# Reshaping an antibody against a bacterial nucleotidyltransferase domain-containing protein

We began with an antibody Fv, made of a heavy chain (HC) and a light chain (LC), set against a bacterial nucleotidyltransferase domain-containing protein. All structures and binding effects here were computed rather than measured, and may be mistaken.

Target sequence: MATGKDKQLIYKELKQYISLLRDKHIPVLEAYLFGSYATGSADEWSDIDLAIVTDKFVGDGFDFRFLLTKLARTIDSDIEPHPYLLSEFNESNPIAGEILRSGERVA

Starting design: VH: DVQLQESGPGLVKPSQSLSLTCSVTGYSITSLYDWSWIRQFPGNKLEWMGYIEFHGSTAFNPSLKSRFSITRDTSKNQFFLKLNSVTTEDTATYYCTRSIYLRRIIGFWGQGTSVTVSS VL: DIQLTQTTSSLSASLGDRVTISCRASQDVEYQLNWYQQKPDGTVKLLIYYIYLLQSGVPSRFTASGSGRDYSLAISNLEQEDIATYFCQQNEEQPYTFGGGTKLEIK

Modelled complex:
């Protein structure tokens, strides 16, 4: 199986991305690397899936995801941000629960 | 809901080992979260001692060096502290805690158990 | 290690007052600054996490703010039950550390 990007590079880029978001006053309370890069199954086609946990969105959820994606492209266009409200990021949400169990905390 | 209760001896002699148990009800210690030990010295200073994560990994305060360990018995839903070679400076109230979220935010505290190290 | 300094160790106020408790960090702790209440019987509760978010069950007369290195907890409309020692705490960098505490008494 072809491997994806180097994990150390990914962490460096994700930290740069989170710093960029915080500099723009987006309250990134927590962030999690999940998906194929967290499980070790990433290939050259894989996105870098990043959950962004915040207490409020800028605009609606669609607007906010668009903003996050646009900013991610200034760092690495493979970064796929997934915004969550803190209130919905818990183990009763199946997707959030999986991220909490198998994801890697970046911030 | 989750409840944590510390238990163990209240008095330990210098140079011996201190062992404490945290009994957890209402949530499985292997499901999620960090499970921590915190102690409070006379004079109110709080010290984070370390945690065991739900999947078994640990992290410890370097100030405790190799004297300190955390283990668990998942079948009893308990986790333990062991502190070797105690001195009177280890006299403290010991709390066990559960985090909220994975980011080690100390959320739920046990009631605390007082331990005196004395000859 | 990140040091947290609460320069006021003891505070006296009247019922109904507003008080402010300060905490200064030796370096930026991002969003990883929390506040705890310890009652005289030794019980400890989380009040505030991520600088300003109230834990469930905490009255809205508790508020908190800060950024960079300077943080504060404010209590308005002081009640008898607010007699306690208040600690700030950081979980940005291990070892996690606490402030020295500020004891609040009602005169």
């Amino acid at each position: 199986m072809a491997t994806g990007k180097d994990k150390q590079l990914i962490y460096k880029e994700l930290k740069q991305y989170i710093s960029l978001l915080r500099d723009k006053h987006i309250p990134v309370l927590e962030a999690y690397l999940f998906g194929s890069y967290a499980t070790g199954s990433a290939d050259e086609w894989s996105d870098i899936d990043l959950a962004i946990v915040t207490d409020k969105f800028v605009g609606d959820g669609f607007d906010f995801r668009f903003l996050l994606t646009k900013l991610a492209r200034t760092i690495d266009s493979d970064i796929e941000p997934h915004p969550y409200l803190l209130s919905e990021f818990n183990e009763s949400n199946p997707i959030a629960g999986e991220i909490l169990r198998s994801g890697e905390r970046v911030a | 809901d989750v409840q944590l209760q510390e238990s163990g001896p209240g008095l330990v002699k210098p140079s011996q080992s201190l062992s404490l148990t945290c009994s957890v009800t209402g949530y499985s210690i292997t499901s999620l979260y960090d499970w921590s030990w915190i102690r409070q010295f006379p004079g109110n200073k709080l010290e984070w001692m370390g945690y065991i994560e739900f999947h078994g990994s640990t992290a410890f305060n370097p100030s405790l060096k190799s004297r300190f360990s955390i283990t668990r018995d998942t079948s009893k839903n308990q986790f333990f502290l062991k502190l070797n070679s105690v001195t009177t400076e280890d006299t403290a109230t010991y709390y066990c805690t559960r985090s909220i979220y994975l980011r080690r935010i100390i959320g739920f505290w046990g009631q605390g158990t007082s331990v005196t190290v004395s000859s | 290690d990140i040091q947290l300094t609460q320069t006021t160790s003891s505070l006296s106020a009247s019922l109904g007052d507003r008080v402010t408790i300060s905490c200064r960090a030796s370096q930026d702790v991002e969003y990883q600054l929390n506040w705890y209440q310890q009652k005289p019987d030794g019980t400890v509760k989380l009040l505030i996490y991520y600088i300003y978010l109230l834990q469930s069950g905490v009255p809205s007369r508790f508020t908190a703010s800060g950024s960079g290195r300077d943080y504060s907890l404010a209590i308005s409309n002081l009640e008898q039950e607010d007699i306690a020692t208040y600690f700030c705490q950081q979980n940005e960098e291990q070892p996690y550390t606490f402030g020295g505490g500020t004891k609040l008494e009602i005169k």

Numbering runs sequentially along each chain, and residues without HC or LC belong to the target.

The HC's first two binding loops lay against Glu91, Leu100 and Arg101, while its third reached Leu86, Leu100 and Arg105. The LC covered Arg22, Pro27, Leu29, Glu30, Asp55 and Leu86. Each variant carried two replacements and was compared with the parent sequence, the best design up to that point.

## 1. HC Tyr101 and LC Tyr52

The first variant had threonine in place of HC Tyr101, which rested on Leu86, and arginine in place of LC Tyr52, which lay against Asp55 and hydrogen-bonded to it.

It was expected to enhance affinity, and became the parent sequence. The threonine made no lasting contact, but the arginine formed a salt bridge with Asp55. Pairing opposite charges plausibly helped, though neither replacement was tested alone.

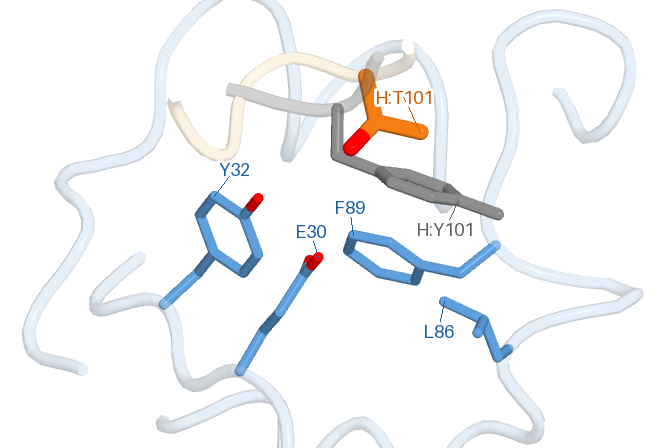
Threonine in place of HC Tyr101 near Leu86 and Phe89, with the old side chain gray, the new one orange and target residues blue. Here and below, any dashes link polar atoms that lie close in one sampled model; the description keeps to bonds found in a majority of the models.

## 2. HC Tyr27 and HC Phe54

Next came tryptophan in place of HC Tyr27, a hydrogen-bond partner of Glu91, and asparagine in place of HC Phe54, which leaned on Arg101.

This scored below the parent sequence. Tryptophan only grazed Glu91, and asparagine had no stable partner. Losing either the hydroxyl or the broad ring against Arg101 could have been responsible.

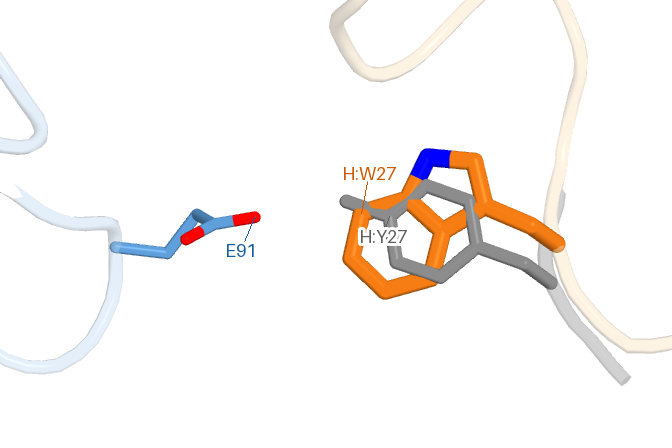
Tryptophan in place of HC Tyr27, beside Glu91.

## 3. HC Tyr33 and LC Arg52

Here we had arginine in place of HC Tyr33, by then hydrogen-bonded to Glu91, and glutamate in place of LC Arg52, the partner of Asp55.

Affinity was expected to fall sharply. The new arginine did form a salt bridge with Glu91, but the glutamate brought negative charge close to Asp55. That repulsion may have outweighed any gain.

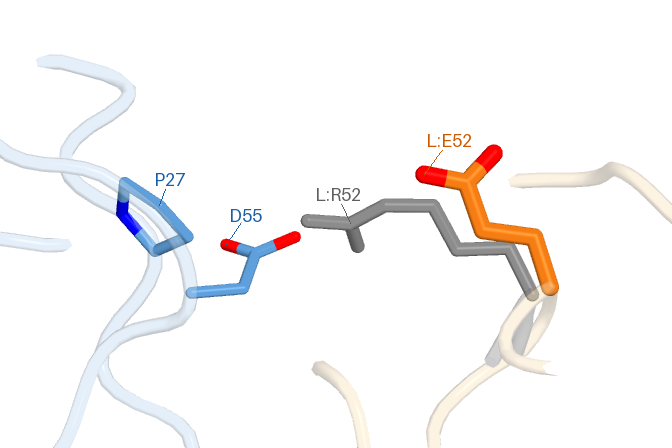
Glutamate in place of LC Arg52, with Pro27 and Asp55.

## 4. LC Tyr31 and LC Arg52

This variant put valine in place of LC Tyr31, which spread over Arg22, Pro27 and Leu29, and glycine in place of LC Arg52, opposite Asp55.

It scored far below the parent sequence, and no reliable binding arrangement emerged. Removing both a wide packing surface and a charge pair probably left the LC too little to hold.

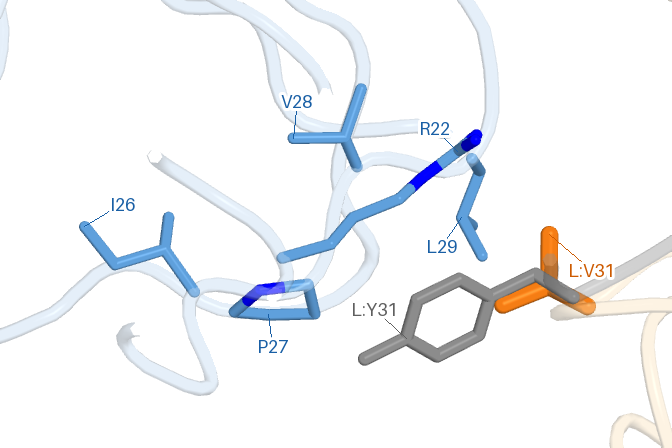
Valine in place of LC Tyr31, near Arg22, Pro27 and Leu29.

## 5. LC Glu30 and LC Arg52

Aspartate went in place of LC Glu30, which packed against Arg22 and paired with its charge, and isoleucine in place of LC Arg52, salt-bridged to Asp55.

The pair was expected to reduce affinity greatly. Aspartate preserved the Arg22 contacts, whereas isoleucine engaged nothing steadily. LC Tyr31 also left Arg22, and HC Arg103 picked up Leu100. The missing bridge to Asp55 seemed the likeliest cause.

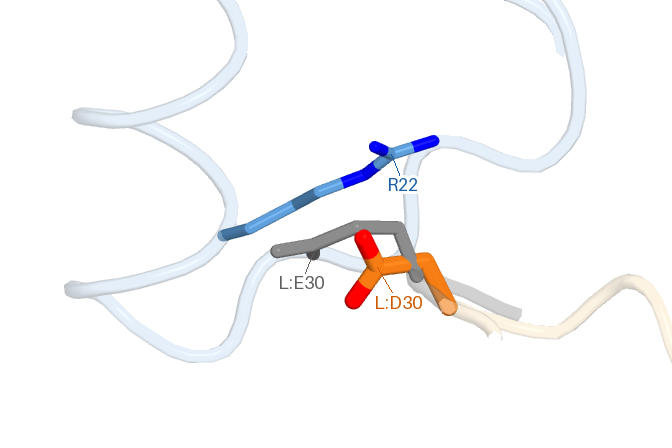
Aspartate in place of LC Glu30, facing Arg22.

## 6. HC Arg103 and LC Tyr50

We then had phenylalanine in place of HC Arg103, which shared a backbone hydrogen bond with Arg105, and phenylalanine in place of LC Tyr50. That tyrosine covered Leu29, Glu30 and Leu86 and hydrogen-bonded to Glu30.

The variant scored well below the parent sequence and could not be placed with confidence. Phenylalanine lacks the hydroxyl that suited Glu30, but the HC replacement may have mattered as much.

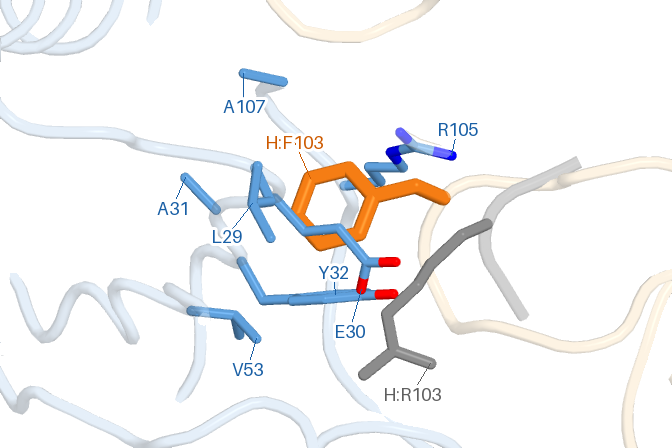
Phenylalanine in place of HC Arg103, overlaid on the earlier design's pose near Glu30, Tyr32 and Arg105.

## 7. HC Arg103 and LC Tyr49

Phenylalanine again stood in place of HC Arg103, beside Arg105, now with proline in place of LC Tyr49, a framework residue touching Leu86.

A large reduction in affinity was expected, and the pose was uncertain. Proline could have distorted the framework as well as uncovering Leu86, so the phenylalanine's share remained unknown.

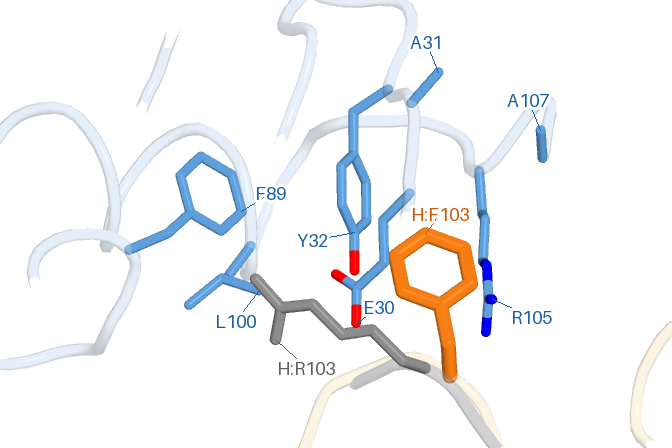
Phenylalanine in place of HC Arg103, superimposed on the earlier pose with Tyr32, Leu100 and Arg105.

## 8. HC Arg103 and LC Arg52

This time glycine went in place of HC Arg103, with its backbone bond to Arg105, and tyrosine returned in place of LC Arg52, next to Asp55.

The result scored far below the parent sequence, without a trustworthy pose. Since the starting design had accommodated that tyrosine, suspicion fell on glycine, which may have loosened the loop.

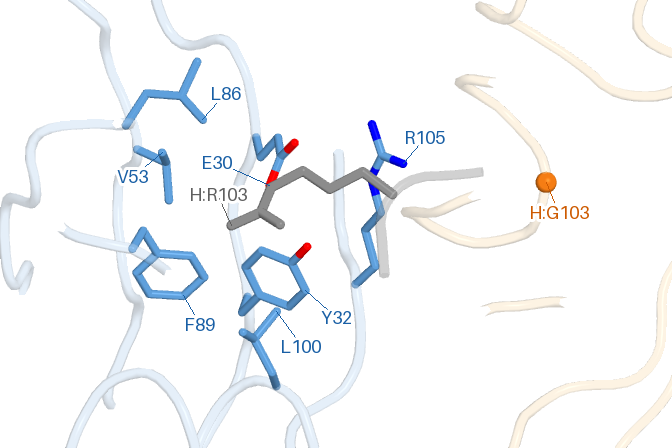
Glycine in place of HC Arg103, set onto the earlier pose near Glu30, Tyr32 and Arg105.

## 9. HC Leu32 and HC Phe54

Glycine came in place of HC Leu32, which nestled among Glu91, Leu100 and Arg101, and tyrosine in place of HC Phe54, against Arg101.

Together they were expected to reduce affinity. Glycine lost the packing, tyrosine only brushed Arg101, and HC Tyr27 and HC Tyr33 both lost their hydrogen bonds to Glu91. The leucine may have been steadying its whole loop.

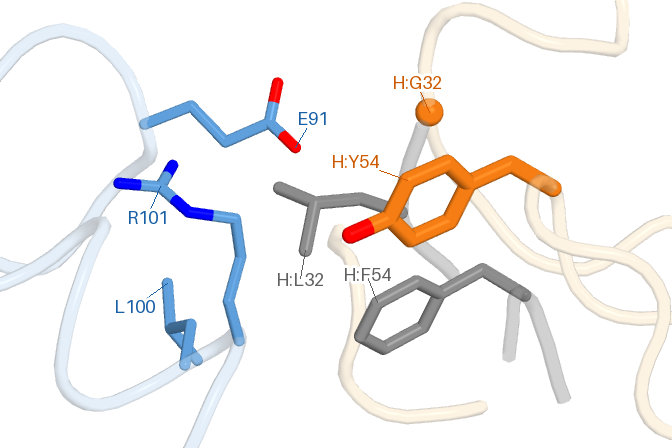
Glycine in place of HC Leu32 and tyrosine in place of HC Phe54, with Glu91, Leu100 and Arg101.

## 10. HC Arg103 and LC Ile51

Now we had leucine in place of HC Arg103, backbone-bonded to Arg105, and threonine in place of LC Ile51, which had no regular target contact.

This variant scored far below the parent sequence, and its placement was unresolved. The contacts did not explain why, as leucine can make the same backbone bond. Perhaps arginine's polar side chain mattered, or the isoleucine supported its own loop.

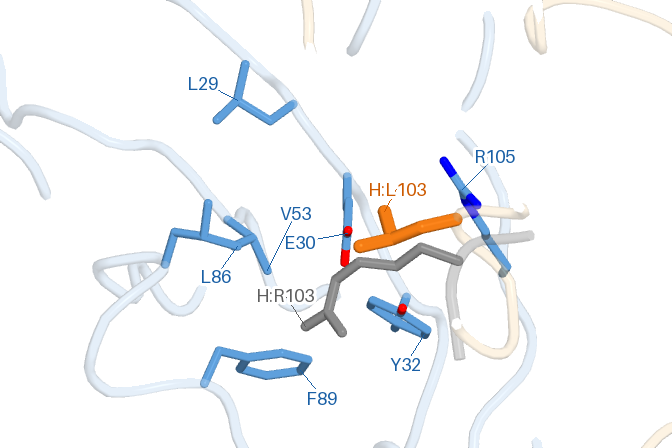
Leucine in place of HC Arg103, overlaid on the earlier pose beside Glu30, Tyr32 and Arg105.

## 11. HC Leu32 and LC Gln32

Serine went in place of HC Leu32, amid Glu91, Leu100 and Arg101, and aspartate in place of LC Gln32, which hydrogen-bonded to Arg105 and the backbone of Leu29.

Lower affinity was expected. Serine gained a hydrogen bond to Glu91 but gave up the packing, and HC Tyr33 lost its own bond there. Aspartate found no steady partner, perhaps because it is shorter than glutamine and lacks its hydrogen-bond donor.

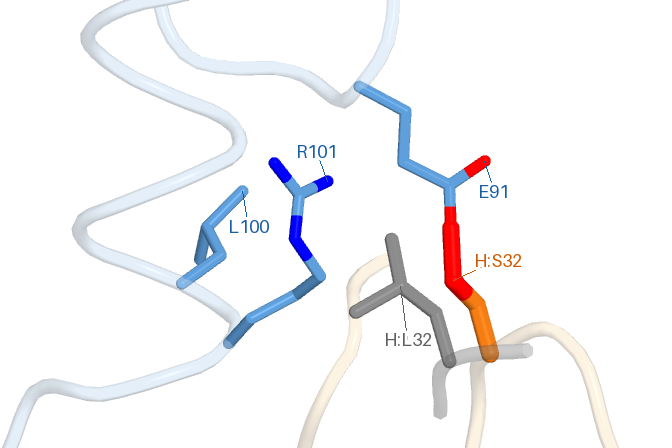
Serine in place of HC Leu32, among Glu91, Leu100 and Arg101.

## 12. HC Phe54 and LC Tyr31

This variant carried methionine in place of HC Phe54, on Arg101, and tryptophan in place of LC Tyr31, on Arg22, Pro27 and Leu29.

It scored below the parent sequence. Methionine still lay against Arg101, and tryptophan kept Pro27 and Leu29 but missed Arg22. With so much retained, subtler differences in shape may have counted.

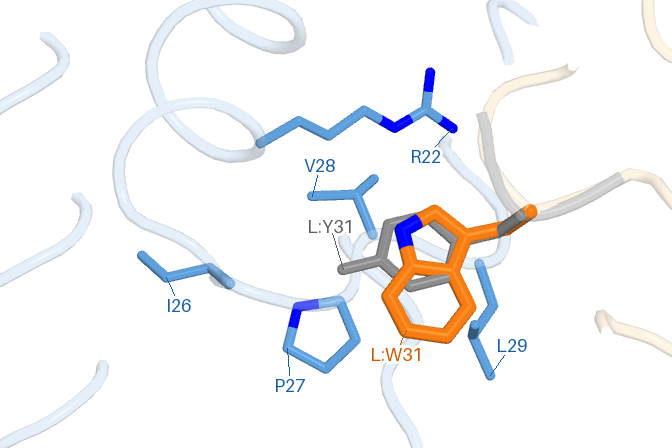
Tryptophan in place of LC Tyr31, with Arg22, Pro27 and Leu29.

## 13. LC Tyr31 and LC Tyr49

Lysine appeared in place of both LC Tyr31, over Arg22, Pro27 and Leu29, and LC Tyr49, over Leu86.

The replacements were expected to reduce affinity steeply, and no dependable pose was found. Flexible, charged side chains were probably poor substitutes for rings on these largely nonpolar patches.

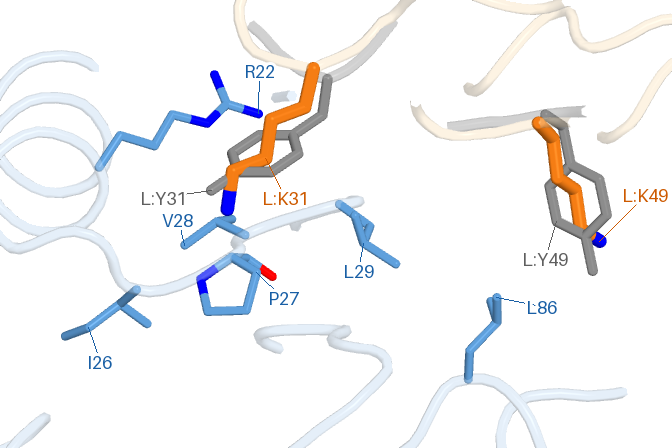
Lysine in place of LC Tyr31 and LC Tyr49, superimposed on the earlier pose near Pro27, Leu29 and Leu86.

## 14. LC Tyr31 and LC Arg52

Here serine stood in place of LC Tyr31, which covered Arg22, Pro27 and Leu29, and lysine in place of LC Arg52, paired with Asp55.

The parent sequence scored above this variant. Serine hardly reached Leu29, and lysine made only glancing contact with Asp55. Keeping the positive charge may have softened the loss, but apparently did not reproduce arginine's reach and geometry.

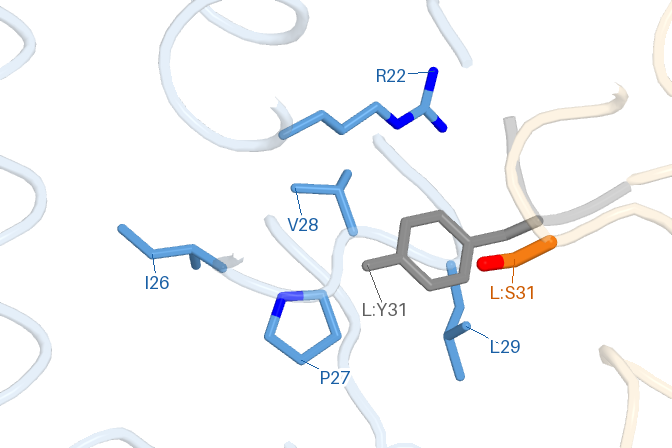
Serine in place of LC Tyr31, near Arg22, Pro27 and Leu29.

## 15. HC Glu53 and HC Leu102

Next were serine in place of HC Glu53 and proline in place of HC Leu102. Neither old residue touched the target consistently in the parent sequence.

This variant was expected to enhance affinity, and became the new parent sequence. Serine made no steady contact, but proline settled against Glu30, Leu86 and Phe89. HC Arg104 gained a salt bridge with Glu30, and LC Tyr31 added Val28. Proline's rigid ring may have shaped the loop to fit, although serine's contribution could not be separated.

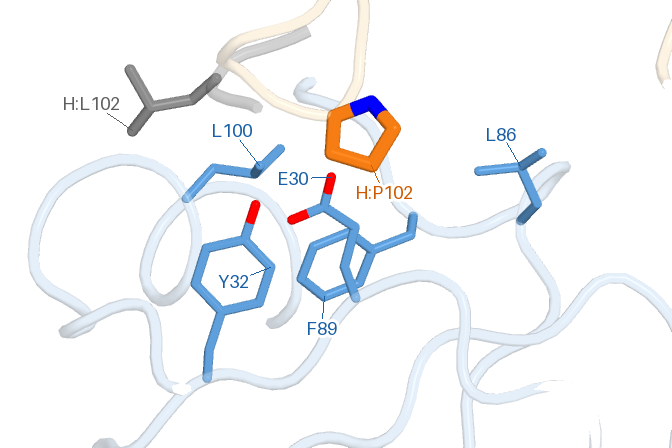
Proline in place of HC Leu102 near Glu30, Leu86 and Phe89, with the old binder overlaid on the new pose.

## 16. LC Tyr49 and LC Tyr50

Asparagine went in place of LC Tyr49, on Leu86, and serine in place of LC Tyr50, which lay across Leu29, Glu30 and Leu86 and hydrogen-bonded to Glu30.

The variant scored far below the new parent sequence and had no convincing pose. Small polar side chains presumably could not cover the leucines as the rings had.

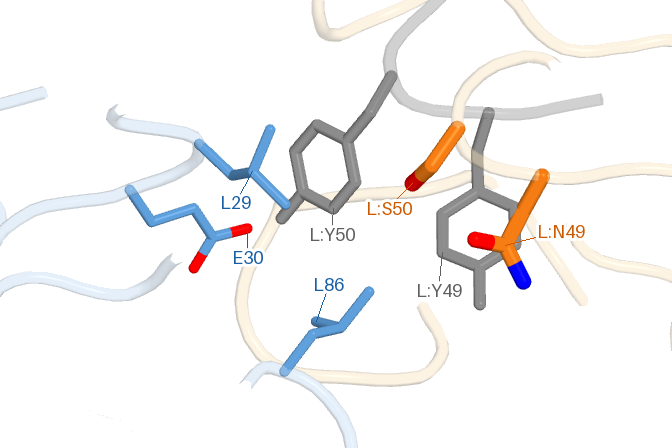
Asparagine in place of LC Tyr49 and serine in place of LC Tyr50, with Leu29, Glu30 and Leu86.

## 17. HC Tyr27 and LC Tyr31

We had arginine in place of HC Tyr27, which packed against and hydrogen-bonded to Glu91, and alanine in place of LC Tyr31, on Pro27, Val28 and Leu29.

Affinity was expected to drop substantially. Arginine formed a salt bridge with Glu91, but alanine scarcely met Leu29. HC Pro102 shifted from Glu30 and Leu86 to Leu100, and HC Thr101 lost its contact with Asn90. Removing the LC ring may have unsettled the wider interface.

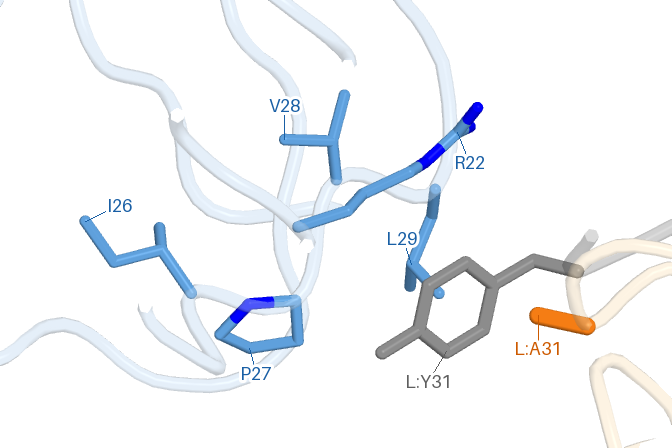
Alanine in place of LC Tyr31, beside Pro27, Val28 and Leu29.

## The resulting design

Variant 15 was the best overall, combining HC Ser53, HC Thr101, HC Pro102 and LC Arg52. It scored far above the starting design, with moderate confidence in its predicted interface.

Final design: VH: DVQLQESGPGLVKPSQSLSLTCSVTGYSITSLYDWSWIRQFPGNKLEWMGYISFHGSTAFNPSLKSRFSITRDTSKNQFFLKLNSVTTEDTATYYCTRSITPRRIIGFWGQGTSVTVSS VL: DIQLTQTTSSLSASLGDRVTISCRASQDVEYQLNWYQQKPDGTVKLLIYYIRLLQSGVPSRFTASGSGRDYSLAISNLEQEDIATYFCQQNEEQPYTFGGGTKLEIK

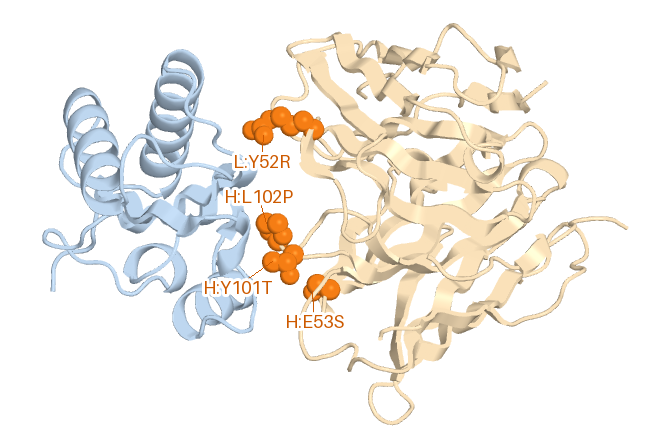
The whole final complex, with the target pale blue, the binder pale orange and the side chains that differ from the start as orange spheres.

## What this target wants from a binder

The predictions favored aromatic cover over the nonpolar patches: LC Tyr31 on Pro27, Val28 and Leu29, and LC Tyr49 and LC Tyr50 around Leu86, with compact HC Pro102 alongside. They favored HC Leu32 and HC Phe54 against Arg101, and hydrogen-bond donors at HC Tyr27 for Glu91 and LC Gln32 for the backbone of Leu29.

They also favored complementary charges: LC Arg52 for Asp55, HC Arg104 for Glu30, and an acidic residue at LC position 30 for Arg22. Every variant that replaced HC Arg103, which finally hydrogen-bonded to the backbone of Leu100, lost a reliable pose.

Because replacements came in pairs, these preferences remained inferences. The predictions argued against negative charge beside Asp55, against trading the interface tyrosines for small or charged residues, and against counting on a new salt bridge at Glu91 to repay losses elsewhere.